Stepwise side-chain changes in a helical minibinder against a bacterial isochorismatase-like domain

The target is an isochorismatase-like domain-containing protein from bacteria, and the sequence shown may be only one domain of it.

Target sequence: MNVLIVIDLQEGSFRQGDKYDVNGVMVRINQLSAFIRKQGGQIIFIQHDGEEEDGLLPGSDGWQLHSQLTVTDADLKVRKTQNDGFNKTELDARLQELGATNLVICGWATDFCVDTTVRSAVSRGFNVFIPSDGHTVSNRPHLSAEQVIEHHNWVWAGLIPANNPVVVMPTNELLTHPNLK

Starting binder, 63 residues: NMEEIIMEILEIILEMIQELLEMRDKGEGDPEEIDEMIKILREIRVDLYEIQVDVIEEEKEKQ

Predicted starting complex, target first:
Amino acid sequence: MNVLIVIDLQEGSFRQGDKYDVNGVMVRINQLSAFIRKQGGQIIFIQHDGEEEDGLLPGSDGWQLHSQLTVTDADLKVRKTQNDGFNKTELDARLQELGATNLVICGWATDFCVDTTVRSAVSRGFNVFIPSDGHTVSNRPHLSAEQVIEHHNWVWAGLIPANNPVVVMPTNELLTHPNLK
Amino acid sequence: NMEEIIMEILEIILEMIQELLEMRDKGEGDPEEIDEMIKILREIRVDLYEIQVDVIEEEKEKQ
Repeated sequence: MNVLIVIDLQEGSFRQGDKYDVNGVMVRINQLSAFIRKQGGQIIFIQHDGEEEDGLLPGSDGWQLHSQLTVTDADLKVRKTQNDGFNKTELDARLQELGATNLVICGWATDFCVDTTVRSAVSRGFNVFIPSDGHTVSNRPHLSAEQVIEHHNWVWAGLIPANNPVVVMPTNELLTHPNLK
Repeated sequence: NMEEIIMEILEIILEMIQELLEMRDKGEGDPEEIDEMIKILREIRVDLYEIQVDVIEEEKEKQ
């Protein structure tokens, strides 16, 4: 089974407009979720439980999934408190129940929650697919958002796998990938 | 082209949903009617994205 994992696309994290290409990333994630659903796959939205200071207090407006995301009643939600989406969560148990083998991983932030979750999925033996244009980040002190994104796409494609190499490619190519049909 | 037309419609519907959410937050209108309209609009957005993916797939098959 194919599963799309959408990381931390919550209202409170996108109020300041400082993330790279948010509208484009949201559109492409909605294309990915439509593609995975029509193939009989599953969508899992990960929501980070934060504090008042970061705008992600559970139950608050900021904690809610971003209004631009397409969400259905059949979609699953998993809450987390660490960067790694597997750590102290039900994610692995949910994936085992689904018989999941192929994971498409996207969301925010490229160099924190996305990166840690990708590496954890690889170490656990999942086949990992990453839309190269389906994750976002803000500028860092010494790297632009674009440089952070490009660098992480390069690193992930080069990870030594437990099974198959990580597949990193544009969303438009993933929408016709033979292993995701 | 059809992909661009679908994107324009998706954007209009998103704006409608955002306006309805603002009305609900301000206590304007009937909250049950507003919630039902939002639900319908969200379902339409899901369907339109699926159509857009079908269009993209068909265009790639022609190449």

Every statement about binding here is read from predicted structures; nothing has been measured.

The binder meets the target through two helices. Its second helix does most of the work, running past a target helix that includes Val27, Asn30, Gln31, Phe35 and Lys38, and reaching Asn172, Glu173, Leu175 and Thr176 near the far end of the chain. In the starting design, binder Tyr49 and Val53 cover Gln31, Asp54 and Glu57 form salt bridges with Lys38, and Lys60 pairs with Glu173. Binder Arg45 and Val46 address the target loop from Ser67 to Thr72. The first helix adds less: Met7 touches Val27 and Leu14 touches Gln68. Each step below is compared with the incumbent, the best design so far.

1. Leu21Phe/Lys60Arg appears detrimental to binding in the prediction, and the starting design stays the incumbent. Leu21 sits at the edge of the site near target Ser67, and Phe21 makes no steady contact. Lys60 forms a salt bridge with Glu173 and lies against Asn172 and Thr176; Arg60 keeps Glu173 and Thr176, adding a hydrogen bond to Thr176, but no longer rests on Asn172. The two changes are not separated, and the contacts do not single out a cause.

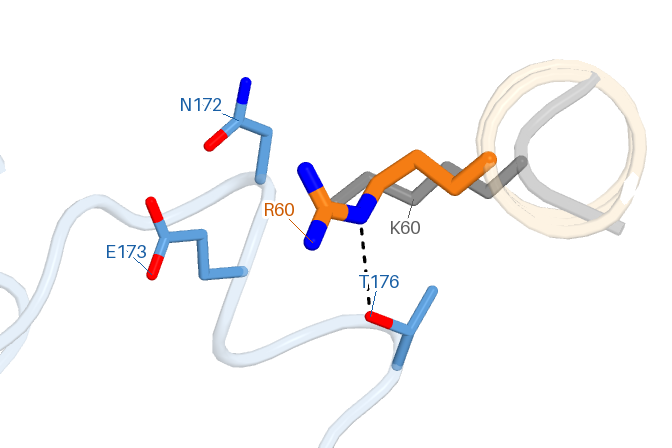
Close-up of Lys60Arg with target residues Asn172, Glu173 and Thr176; the old side chain is gray, the new one orange and the target blue. Each close-up shows one of several predicted models, with close polar atoms joined by dashes; the discussion ignores those that don't recur across predictions.

2. For the Glu19Ile/Lys60Leu variant, the predicted strength of binding persists, and the incumbent is kept. Residue 19 on the first helix has no steady target contact before or after. Leu60 gives up the salt bridge with Glu173 but still lies against Asn172 and Thr176. Retained packing may offset the lost charge pairing, though the pair of changes leaves this open.

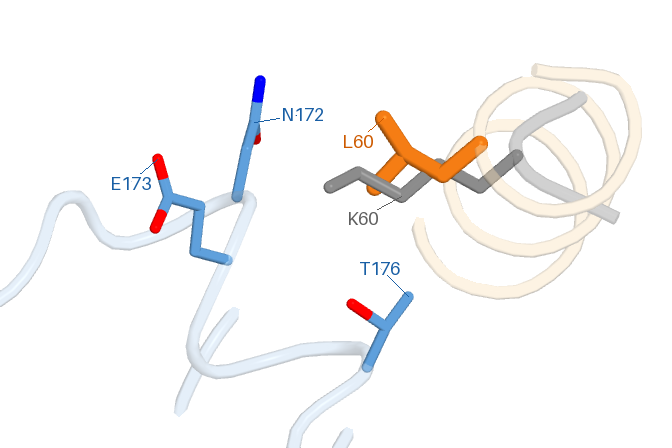
Close-up of Lys60Leu with target residues Asn172, Glu173 and Thr176.

3. The binder with Glu50Asp underperforms the incumbent by a wide margin in the prediction, and the change is dropped. Glu50, on the second helix, lies against target Lys38. With Asp50, the model no longer places the binder with confidence. Asp has the same charge but is shorter, so reach may matter here; one modest contact hardly explains so large a loss.

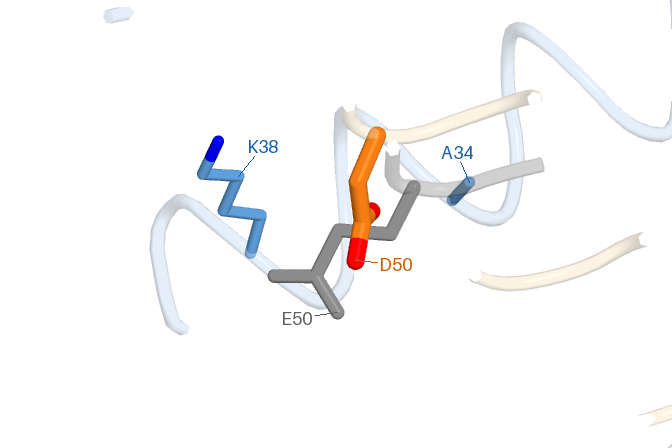
Close-up of Glu50Asp with target residues Ala34 and Lys38.

4. Per the model, Ile44Thr probably does not alter affinity for the target, and the incumbent stands. Residue 44 is on the second helix but has no steady target contact, either as Ile or as the smaller, more polar Thr. With nothing at the interface to gain or lose, a neutral result is unsurprising.

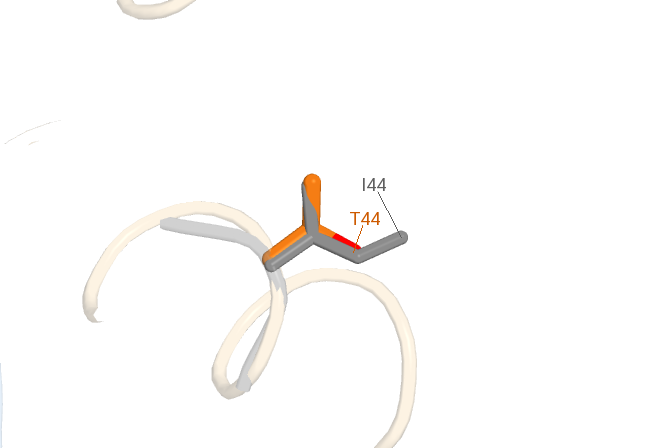
Close-up of Ile44Thr, with no target residue close enough to be drawn.

5. Taken alone, the Asp54Pro variant may well bind the target far less tightly than the incumbent, according to the prediction, and it is not carried forward. Asp54 forms a salt bridge with Lys38 from within the second helix. Pro54 cannot make that pairing, and proline tends to disrupt helices, which probably explains why the model finds no placement it trusts.

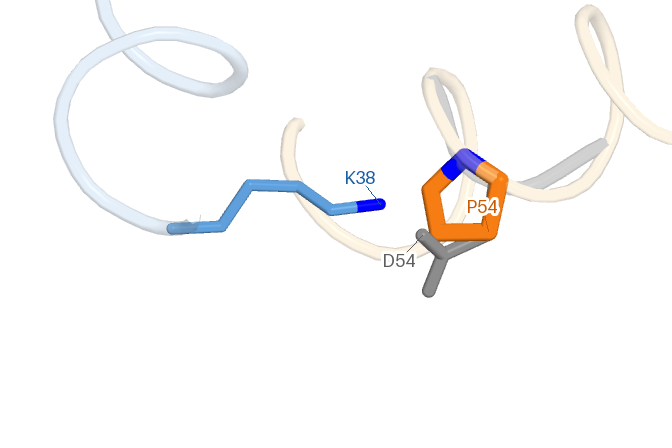
Close-up of Asp54Pro, laid onto the earlier design's pose, with target residue Lys38.

6. Engineered into the incumbent, the Leu14Gln/Asp35Glu pair is predicted to tighten binding to the target, and this double variant becomes the new incumbent. Gln14, on the first helix, still rests on target Gln68, as Leu14 did. Residue 35 has no steady target contact in either form. Nearby, unchanged Arg45 now hydrogen-bonds to the backbone of Ser67 and Leu69 instead of Gln68, whose side chain it now lies against. A polar Gln may suit the polar Gln68 better than Leu does, but the changes were made together.

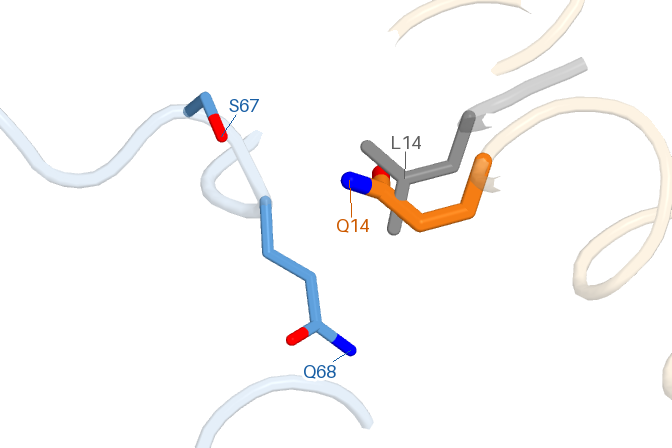
Close-up of Leu14Gln with target residues Ser67 and Gln68.

7. Tyr49Leu/Glu50Asp, made in the new incumbent, appears strongly detrimental to predicted binding and is dropped. Tyr49 contacts Val27, Asn30, Gln31 and Thr70 and hydrogen-bonds to Asn30; Leu49 keeps Asn30 and Gln31, gains Ala34 and loses the hydrogen bond. Residue 50 makes only slight contact in both forms. The binder also shifts: Gln14 moves to Asn23 and Val27, while Arg45 loses its contacts with Ser67, Gln68 and Leu69. Leu lacks the aromatic ring and hydroxyl of Tyr, a likely handicap, though this pair cannot assign the loss.

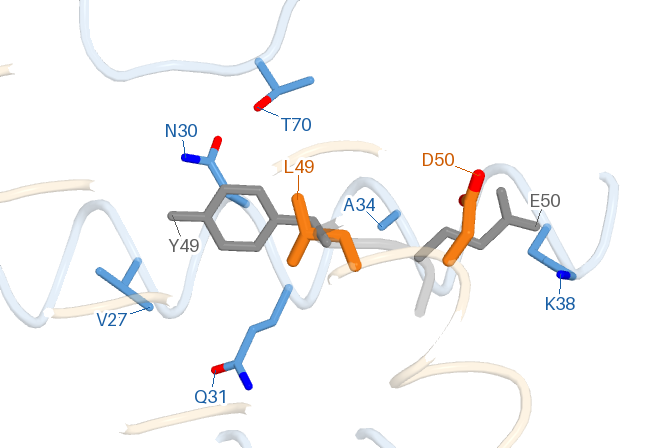
Close-up of Tyr49Leu/Glu50Asp with target residues Val27, Asn30, Gln31, Ala34, Lys38 and Thr70.

8. For the Glu50Asp variant, now tested singly in the Gln14/Glu35 incumbent, the predicted strength of binding shrinks, and the incumbent remains. Glu50 lightly touches Ala34 and Lys38; Asp50 lightly touches only Ala34. Binder Gln52 gains contact with Gln31, evidently without compensating. As in step 3, the shorter acid may reach Lys38 less well, but the contacts explain only part of the result.

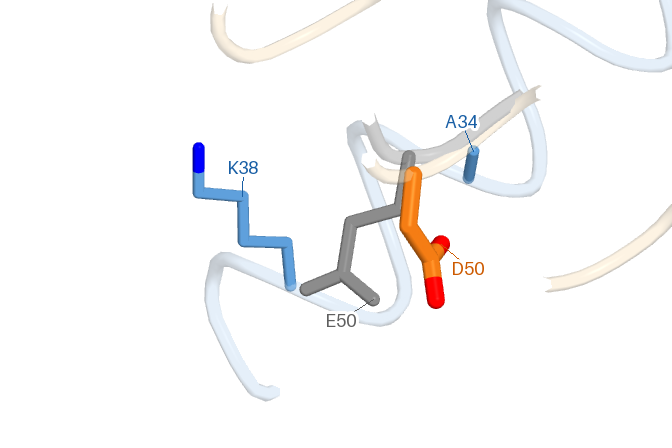
Close-up of Glu50Asp with target residues Ala34 and Lys38.

9. The binder with Glu57Arg/Lys60Arg matches the incumbent in the prediction, so nothing is carried forward. Glu57 forms a salt bridge with Lys38. Arg57 trades it for contacts with Phe35, Leu175 and Thr176 and a hydrogen bond to the backbone of Leu175, but sits near the like-charged Lys181. Arg60 rests on Asn172, Glu173 and Thr176 and hydrogen-bonds to the backbone of Asn172. Arg45 loses its packing against Gln68. These gains and losses may roughly cancel.

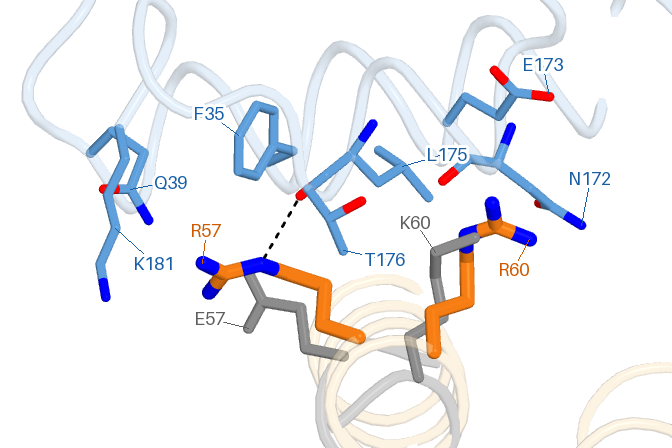
Close-up of Glu57Arg/Lys60Arg with target residues Phe35, Gln39, Asn172, Glu173, Leu175, Thr176 and Lys181.

10. Per the model, Gln18Glu probably does not alter affinity for the target, and the incumbent stays. Residue 18, on the first helix, grazes target Ser67 in both forms. The change adds a negative charge, but the contact is so slight that this probably counts for little.

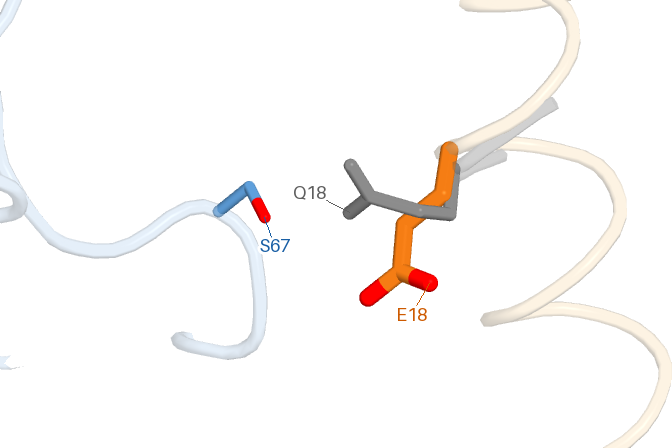
Close-up of Gln18Glu with target residue Ser67.

11. Taken as a pair, Arg45Glu/Glu57Leu may well bind the target far less tightly than the incumbent, the model suggests, and is set aside. Arg45 hydrogen-bonds to the backbone of Ser67 and Leu69 and lies against Gln68 and Thr70; Glu45 keeps only Thr70, with a hydrogen bond. Leu57 exchanges the Lys38 salt bridge for contact with Leu175. New contacts appear, including a salt bridge between binder Lys39 and target Asp73, but Val46 loses Thr70 and Thr72, and Tyr49 loses Val27. Reduced hold on the loop is a plausible reason, though the changes are not separated.

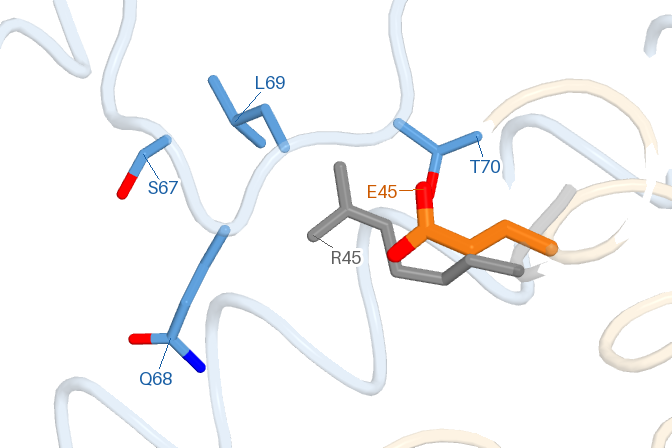
Close-up of Arg45Glu with target residues Ser67, Gln68, Leu69 and Thr70.

12. Engineered into the incumbent, the Glu50Lys mutation is predicted to loosen binding to the target severely, and it is rejected. Glu50 lightly touches Ala34 and Lys38. Lys50 would bring a positive charge towards the positive Lys38, a probable source of repulsion, and the model yields no reliable placement.

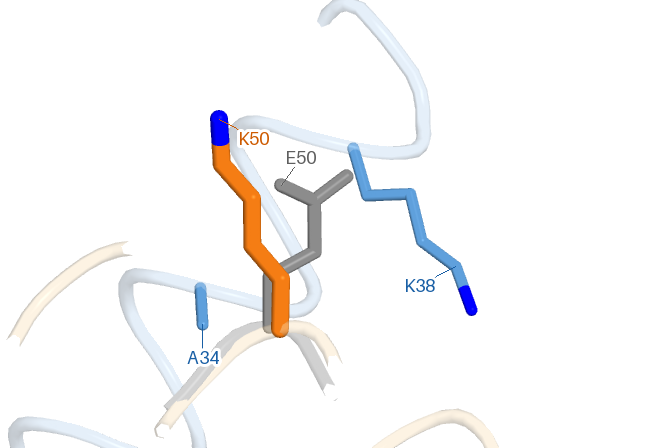
Close-up of Glu50Lys, laid onto the earlier design's pose, with target residues Ala34 and Lys38.

13. Tyr49Leu appears, in the prediction, highly detrimental to binding even as a single change, and the incumbent is kept. Tyr49 spans Val27, Asn30, Gln31 and Thr70 and hydrogen-bonds to Asn30. With Leu49 the model loses confidence in how the binder sits. Leu can offer greasy contact but neither an aromatic ring nor a hydrogen bond, which probably matters on this largely polar patch.

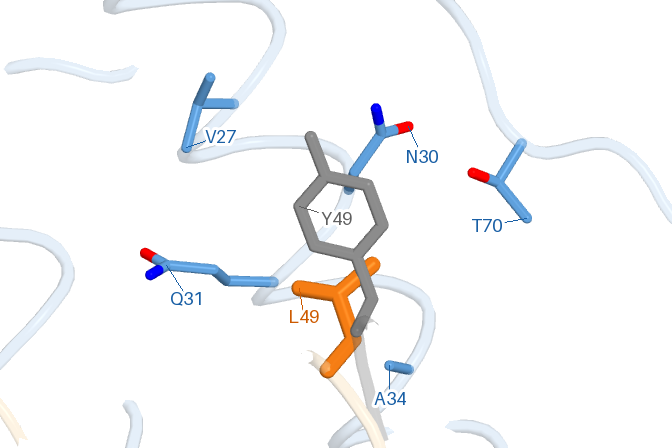
Close-up of Tyr49Leu with target residues Val27, Asn30, Gln31, Ala34 and Thr70.

14. For the Arg45Phe/Tyr49Ile variant, the predicted strength of binding shrinks, and the incumbent is retained. Phe45 leaves the loop contacts of Arg45 and rests on Val27, Asn30 and Gln31, while Ile49 keeps only Gln31. The binder shifts: Met7 and Leu10 reach Gln31, Gln14 swaps Gln68 for Val27, and Val46 loses Thr70 and Thr72. The new aromatic ring may recover some of Tyr49's contacts, but not the polar hold on the loop.

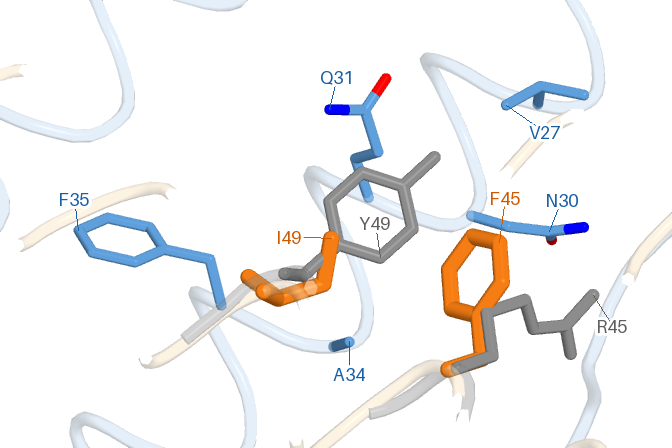
Close-up of Arg45Phe/Tyr49Ile, with the old binder laid onto the new pose, and target residues Val27, Asn30, Gln31, Ala34 and Phe35.

15. The binder with Val53Ala falls far short of the incumbent in the prediction and is not kept. Val53, on the second helix, lies against Gln31 and Phe35. Ala53 is smaller and probably fills that space poorly; the model gives no dependable placement.

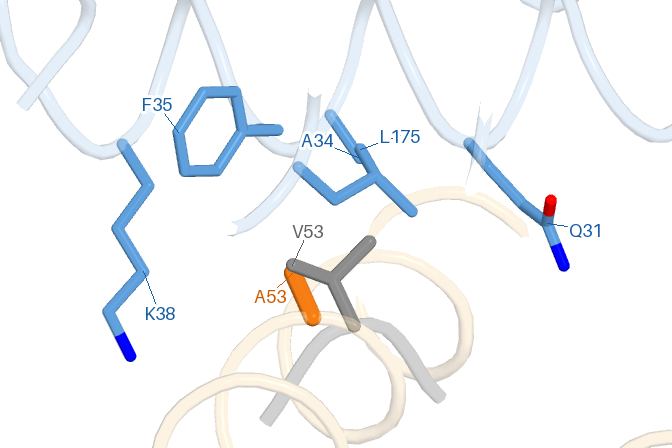
Close-up of Val53Ala with target residues Gln31, Ala34, Phe35, Lys38 and Leu175.

16. Per the model, Glu57Ile probably boosts affinity for the target, and it replaces the incumbent. Glu57 forms a salt bridge with Lys38; Ile57 gives that up and instead lies against Phe35, Leu175 and Thr176. A hydrophobic side chain plausibly suits Phe35 and Leu175, while Asp54 still pairs with Lys38.

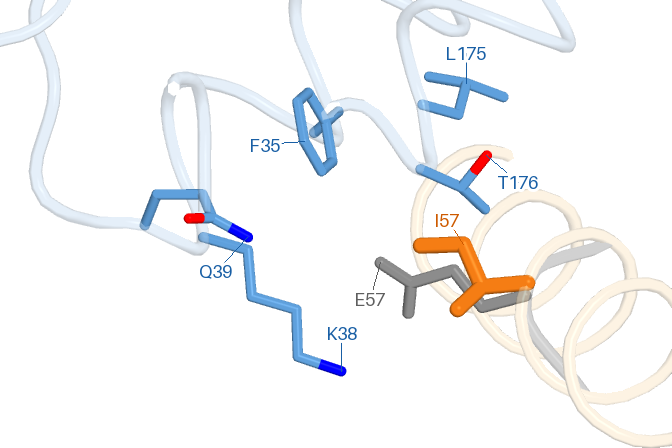
Close-up of Glu57Ile with target residues Phe35, Lys38, Gln39, Leu175 and Thr176.

The best design overall is therefore the one from step 16, carrying Leu14Gln, Asp35Glu and Glu57Ile. It is predicted to bind better than the starting design.

Final binder: NMEEIIMEILEIIQEMIQELLEMRDKGEGDPEEIEEMIKILREIRVDLYEIQVDVIIEEKEKQ

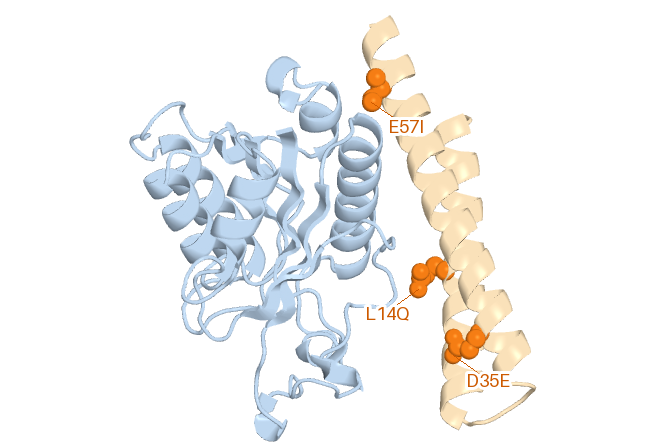
The whole final complex, with the target pale blue, the binder pale orange and the side chains that differ from the start shown as orange spheres.

What this target wants from a binder, as far as the predictions show, is a well-formed second helix with distinct side chains along it. They favor Tyr at 49, against Val27, Asn30, Gln31 and Thr70: Leu fails there alone, and Ile does worse alongside a change at 45. Position 53 needs more bulk than Ala to cover Gln31 and Phe35. Position 50 favors Glu; both the shorter Asp and the positive Lys lose, though its slight contacts do not fully show why. Position 54 favors Asp, which pairs with Lys38, and proline should be avoided there.

At 45, Arg holds the backbone of the Ser67 to Leu69 loop. Replacing it with Glu or Phe coincides with weaker predicted binding, but always beside another change. Position 57 favors hydrophobic Ile near Phe35 and Leu175. Arg was neutral in a pair and Leu lost in a pair with Arg45Glu, so neither is judged alone. Position 60 looks tolerant: Leu or Arg could be neutral in pairs, although another pair with Arg lost ground.

On the first helix, Gln at 14 is a reasonable choice beside Gln68, with its benefit still tied to Asp35Glu. Positions 18 and 44 accept the single changes tried and offer little leverage. The general lesson is to protect the Tyr49, Val53 and Asp54 core, keep positive charge away from Lys38, and place hydrophobic bulk where Phe35 and Leu175 can receive it.